Q: What is the target, and what is the site like?

A: It is a VRR-NUC domain-containing protein, possibly just one domain of it. The site spans helical, strand and loop residues, mixing aromatic and aliphatic side chains with charged ones. Every structure and binding effect here is a prediction, drawn from evaluating computer-built interfaces rather than from measurement.

Q: The target sequence is: MAAEKNFENRVKAYLKSKGVWYIKYWGGARFTKSGIPDLLACVNGKFVAIELKAPNGKPSELQLYTIEQIKKAGGKAFVLYPKDFNKFKEWMEHEM

The starting design, an 80-residue minibinder, is: SKKEEAELFAFIMLQIAIVIMVAKDKDSKKEVKKLISSFKKKGVSKEFMKEVFSDFKANFKANGNKEGEKLLEKLLKELS

What happens with Lys3Arg and Ile20Val in the binder's first helix?

A: The modelled interaction gets weaker. Binder Lys3 originally rests on target Tyr65, while Ile20 only grazes target Trp21. Valine may be too short to reach that ring, but the variant has no reliable pose, and neither edit can be singled out.

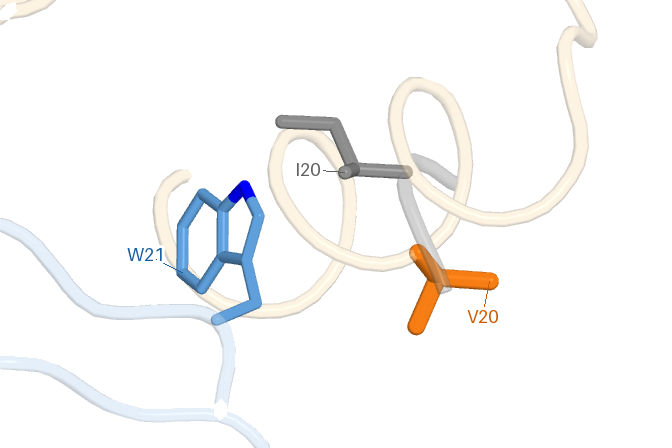
Ile20Val near target Trp21, overlaid on the earlier pose, with the old side chain gray, the new one orange and target residues blue. Only one of the repeated predictions is pictured each time, with dashes for its possible hydrogen bonds; the text goes by what most predictions agree on, which may be fewer bonds.

Q: What about Lys3Thr, with Phe56Ile and Ala62Ile in the third helix?

A: Together they are predicted to be damaging. In the starting design, Lys3 meets target Tyr65, Phe56 lies against target Tyr25, and Ala62 brushes target Trp26. Losing an aromatic pairing could matter, though the new contacts are too uncertain to tell.

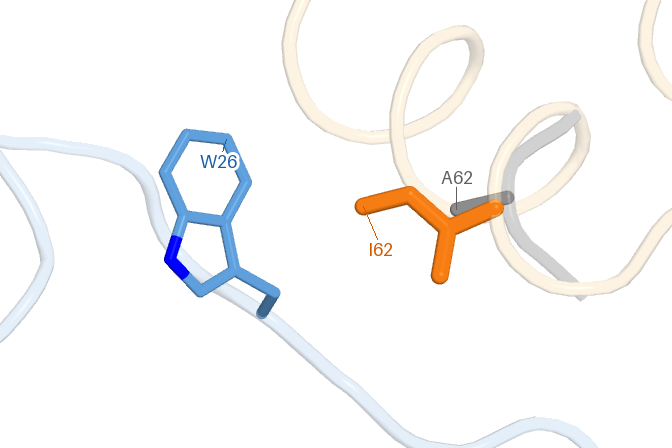
Ala62Ile beside target Trp26.

Q: And Phe9Tyr with Met21Ala, both in the first helix?

A: That is a predicted loss. Binder Phe9 sits among target Tyr25, Phe31 and Ile36, and Met21 covers target Cys42 and Gly45. Tyrosine brings a hydroxyl into greasy surroundings and alanine removes packing surface. Either might hurt, but the variant's placement is unresolved.

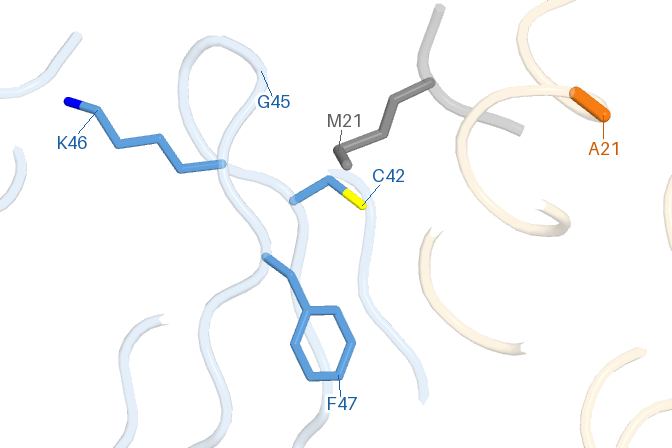
Met21Ala overlaid on the earlier pose, with target Cys42, Gly45, Lys46 and Phe47.

Q: How does Phe60Pro fare?

A: It is predicted to destabilize the complex. The binder's Phe60 leans from the third helix onto target Trp21 and Ile23. No dependable pose emerges, but proline would plausibly both remove that packing and disrupt the helix's backbone hydrogen bonds.

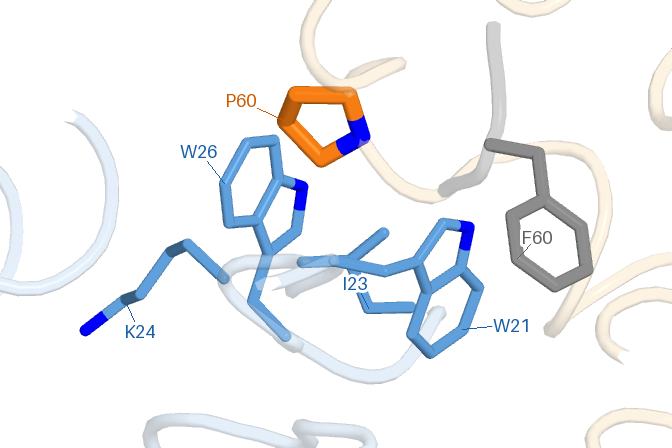
Phe60Pro overlaid on the earlier pose, near target Trp21, Ile23, Lys24 and Trp26.

Q: What do Ala10Arg and Asn59His do?

A: They weaken the modelled interaction. Ala10, in the first helix, lightly touches target Gln69 and Ile70. Asn59, in the third, packs against target Tyr25 and hydrogen-bonds to the backbone of target Trp26. Both replacements are bulkier, so crowding is possible, although the model cannot place this variant with confidence.

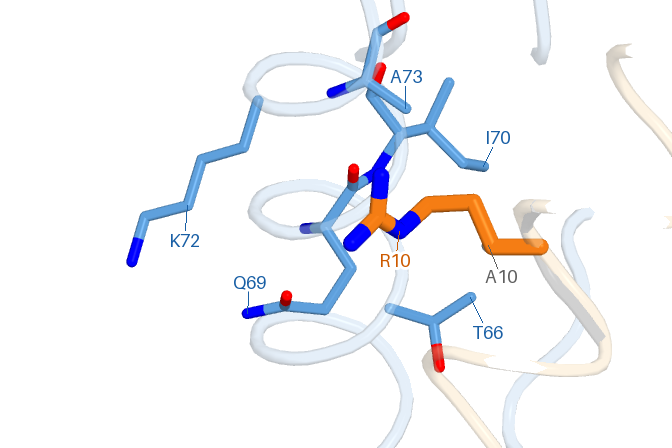
Ala10Arg overlaid on the earlier pose, near target Thr66, Gln69, Ile70 and Ala73.

Q: What about Ile20Asp?

A: Predicted binding weakens. Binder Ile20 has only glancing contact with target Trp21, and where aspartate would sit is unclear. A charge may suit that aromatic neighbor poorly, and aspartate is also a poor helix former.

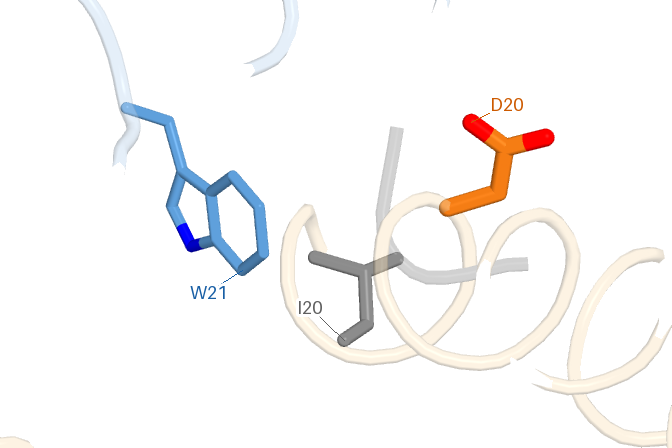
Ile20Asp overlaid on the earlier pose, beside target Trp21.

Q: What comes of Phe9Val, Ala17Met and Val22Lys, all in the first helix?

A: The combination is predicted to be advantageous, and becomes the best design so far. Where Ala17 reaches only target Phe47, Met17 also reaches Trp21 and Leu40. Val9 keeps target Phe31 and Ile36 but gives up Tyr25, and Lys22 skims target Gly45, where valine has no lasting contact. Elsewhere, binder Glu7 stops packing on target Tyr65, and Asp55 loses a hydrogen bond to the target's Gly28 backbone. Flexible methionine filling a hydrophobic space is a plausible explanation, but the three edits share the credit.

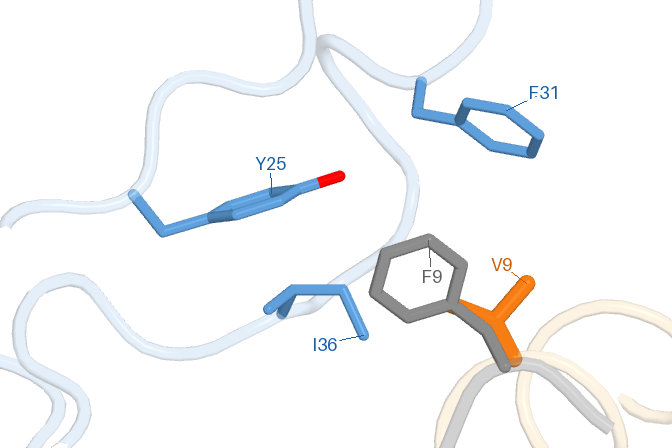
Phe9Val with target Tyr25, Phe31 and Ile36.

Q: On that design, what does Val52Ile do?

A: It is predicted to be tolerated, with no real change, and is not kept. Both branched side chains pack from the third helix against target Phe31, so the extra carbon finds no new partner. Binder Asp55 regains its bond to the target's Gly28 backbone without evident benefit.

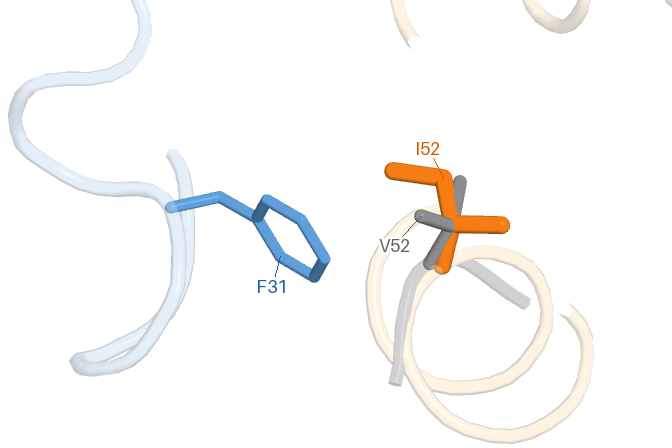
Val52Ile against target Phe31.

Q: And Ala10Gly with Asn59Asp?

A: The predicted loss is large. In the best design so far, Ala10 rests on target Gln69, while Asn59 contacts target Tyr25 and Trp26 and bonds to the latter's backbone. Glycine removes a methyl group and tends to loosen helices, and aspartate introduces a charge. The resulting pose is too doubtful to interpret.

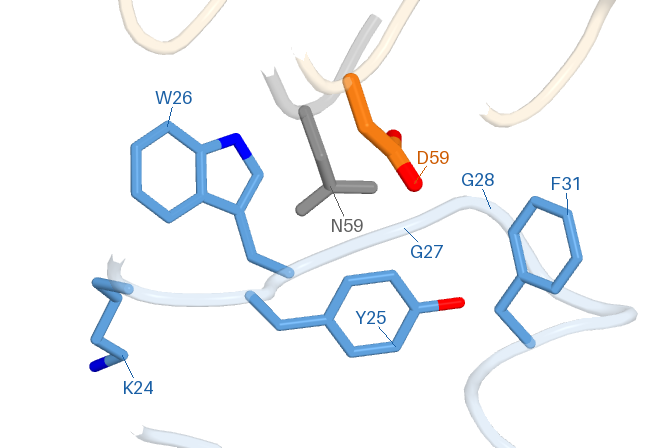
Asn59Asp near target Tyr25, Trp26, Gly27 and Gly28.

Q: What does Asn59Asp do alone?

A: The modelled interaction gets weaker, though less severely, suggesting that Ala10Gly adds to the pair's loss. Asp59 retains asparagine's contacts and adds a hydrogen bond to the target's Gly27 backbone. Other packing shifts both ways, and binder Asp55 loses its hydrogen bond to target Tyr25. Placing a second negative charge one turn from Asp55 may cost more than the new bond returns.

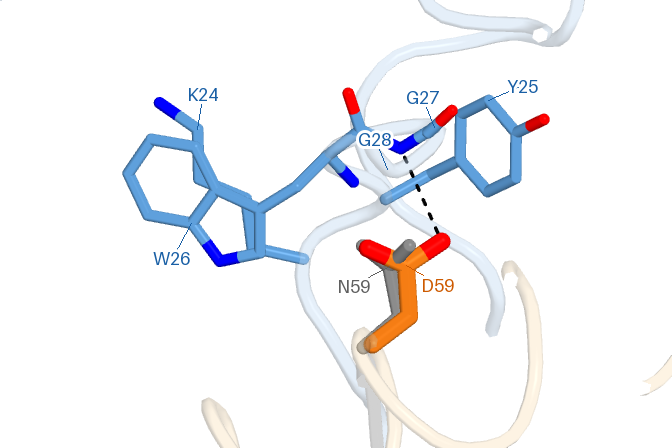
Asn59Asp with target Lys24, Tyr25, Trp26 and Gly27.

Q: How about Ile20Asn, Met21Tyr and Asn63Arg?

A: They are predicted to destabilize the complex greatly. Beforehand, Ile20 packs against target Trp21, and Met21 against target Cys42, Lys46 and Phe47. Asn63, in the third helix, lies on target Ile23 and Lys24, bonding to the lysine's backbone. The edits make one hydrophobic contact polar and enlarge two fitted side chains, but without a trustworthy pose the cause stays open.

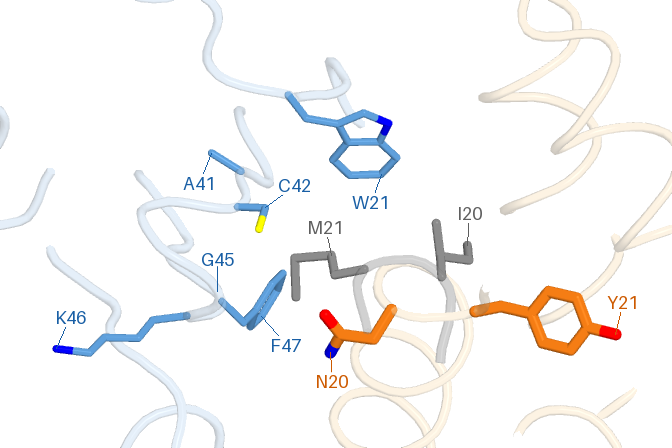
Met21Tyr and Ile20Asn overlaid on the earlier pose, with target Trp21, Cys42, Lys46 and Phe47.

Q: What happens with Ala6Asn in the first helix?

A: It is predicted to be damaging. Alanine sits against target Tyr65, whereas asparagine contacts target Ser34 and Leu62 and hydrogen-bonds to the serine's backbone. Binder Asn63 also stops packing on target Lys24. The new bond may not repay the cost of partly burying a polar group.

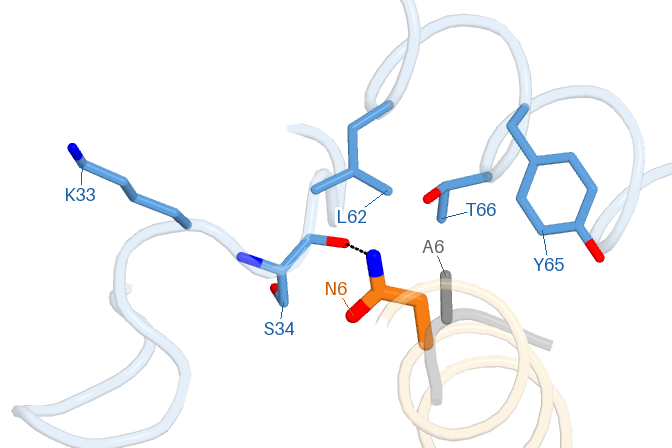
Ala6Asn among target Ser34, Leu62 and Tyr65.

Q: And Glu5Pro, Ala6Val and Asn65Gly together?

A: The modelled interaction gets much weaker, and no credible pose remains. The edits replace Glu5's salt bridge to target Arg30, Ala6's contact with target Tyr65, and the packing of binder loop residue Asn65 on target Trp21. Proline cannot form that bridge and may distort the first helix, but its share is unknown.

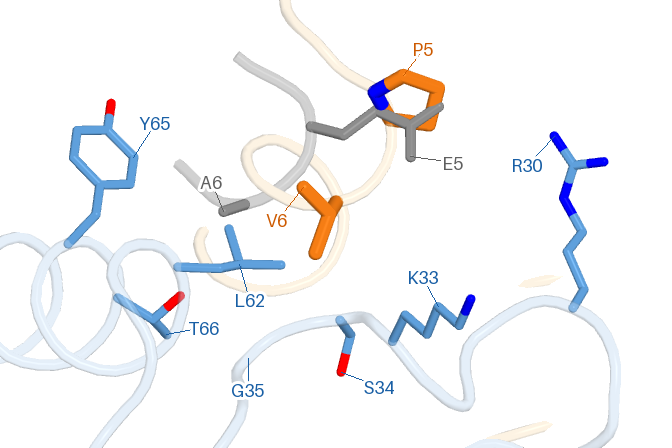
Ala6Val and Glu5Pro near target Arg30, Ser34, Leu62 and Tyr65.

Q: What about Glu5Met, Lys22Arg and Phe56Tyr?

A: These bring a large predicted loss. Methionine cannot keep Glu5's charge pairing with target Arg30. Lys22 hardly meets target Gly45, and tyrosine adds a hydroxyl where Phe56 lies on target Tyr25. Both variants lacking Glu5 fare badly, hinting that its bridge matters, though each carries other edits and has an uncertain pose.

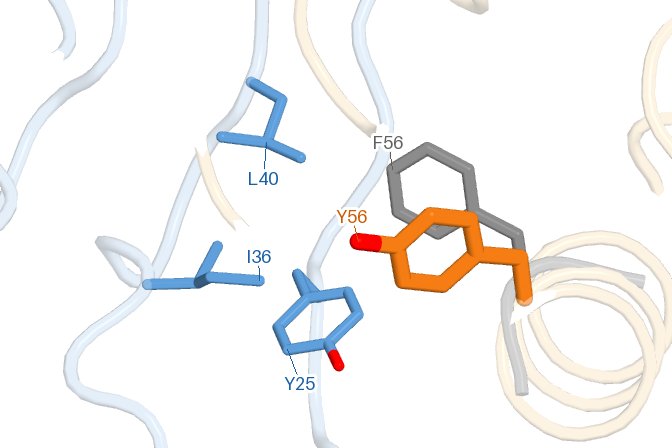
Phe56Tyr near target Tyr25, Ile36 and Leu40.

Q: How do Lys2Glu and Asp55His fare?

A: They are predicted to stabilize the complex, and both are carried forward. At the start of the first helix, Lys2 only brushes target Leu62, while Glu2 packs against it and target Lys33. In the third helix, His55 preserves aspartate's hydrogen bond to target Tyr25 and its contacts with Tyr25, Gly27 and Phe31. Binder Ala6, Glu51 and Ala62 each lose some packing. A neutral ring may suit these aromatics better, and glutamate may complement the target's lysine, but neither effect is isolated.

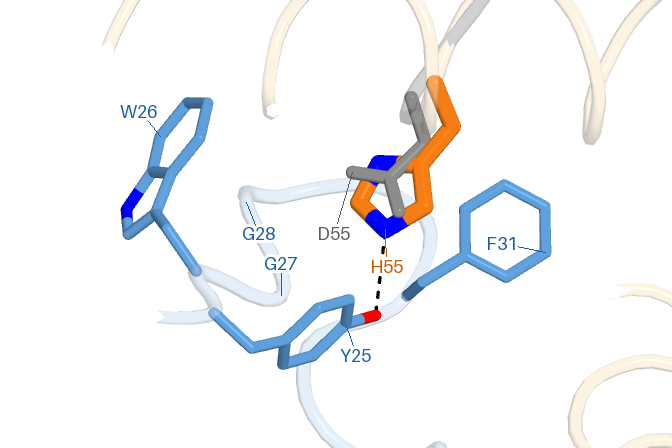
Asp55His with target Tyr25, Gly27 and Phe31.

Q: What does Leu14Thr do in the first helix?

A: The modelled interaction gets much stronger, making this the best design so far. Threonine touches the same target residues as leucine, Phe47 and Ala73. The differences lie nearby: binder Gln15 gains a hydrogen bond to the target's Ala73 backbone, Ala10 packs on target Gln69, and Met21 reaches target Trp21, while Ala6 leaves target Leu62. The smaller side chain may let the helix settle more snugly.

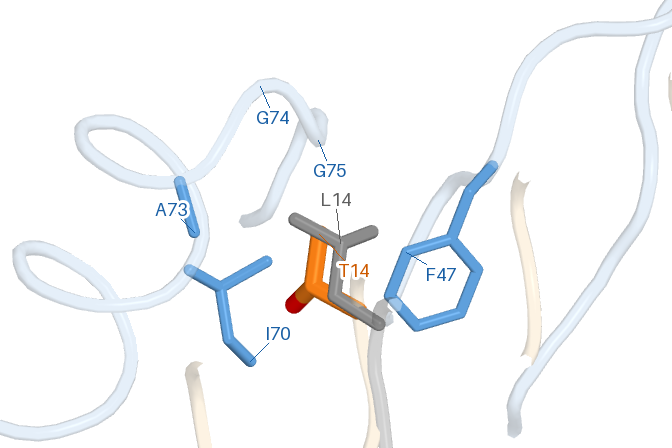
Leu14Thr beside target Phe47, Ile70 and Ala73.

Q: And Glu2Ile?

A: Predicted binding is essentially unchanged, so Glu2 stays. Both side chains rest on target Leu62. This suggests that the negative charge is dispensable here, and that extra hydrophobicity buys little.

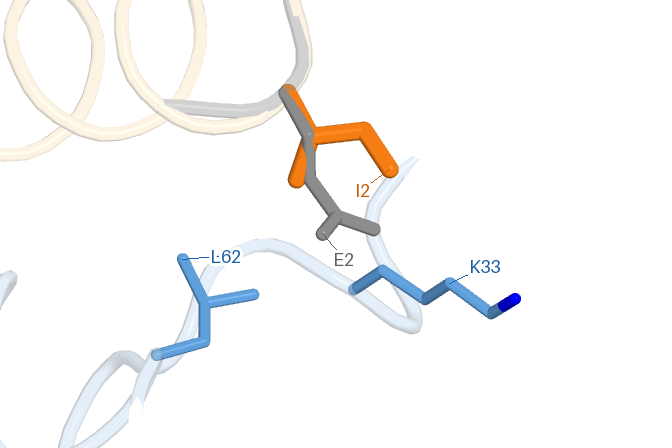
Glu2Ile near target Lys33 and Leu62.

Q: Which design comes out best overall?

A: The one carrying Lys2Glu, Phe9Val, Leu14Thr, Ala17Met, Val22Lys and Asp55His. It has a confidently modelled interface and is predicted to bind far more strongly than the starting design.

Its sequence is: SEKEEAELVAFIMTQIMIVIMKAKDKDSKKEVKKLISSFKKKGVSKEFMKEVFSHFKANFKANGNKEGEKLLEKLLKELS

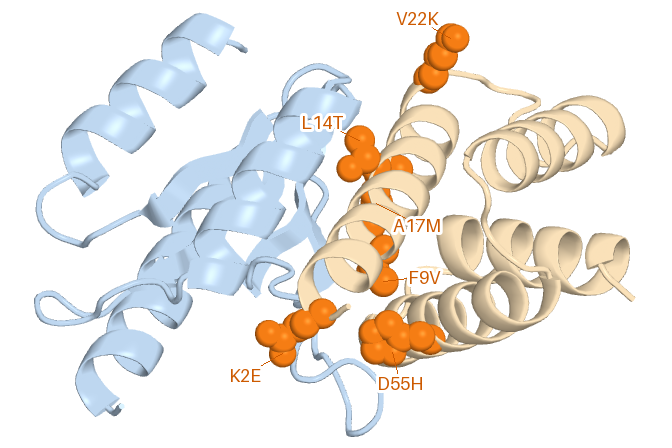
The final complex, with the target pale blue, the binder pale orange and side chains that differ from the start as orange spheres.

Q: What does this target want from a binder?

A: The predictions favor two helices presenting well-fitted, largely hydrophobic side chains. On the first, binder Val9 meets target Phe31 and Ile36, while Met13, Met17 and Met21 gather around target Phe47, with Ile20 against target Trp21. The clearest single preference is compact threonine over leucine at binder position 14.

On the third helix, the favored design has Phe56 on target Tyr25, Phe60 on target Trp21 and Ile23, and valine or isoleucine at position 52 against target Phe31. Neutral polar residues supply hydrogen bonds: His55 to target Tyr25, and Asn59 and Asn63 to the target backbone. Binder Glu5 and Glu51 pair with target Arg30, while position 2 accepts glutamate or isoleucine.

Single edits argue against proline at binder position 60, aspartate at 20 or 59, and asparagine at 6. Combined edits suggest, less firmly, keeping Glu5, Ala10 and Met21. Throughout, the predictions favor overall fit, and an added hydrogen bond alone does not ensure a gain.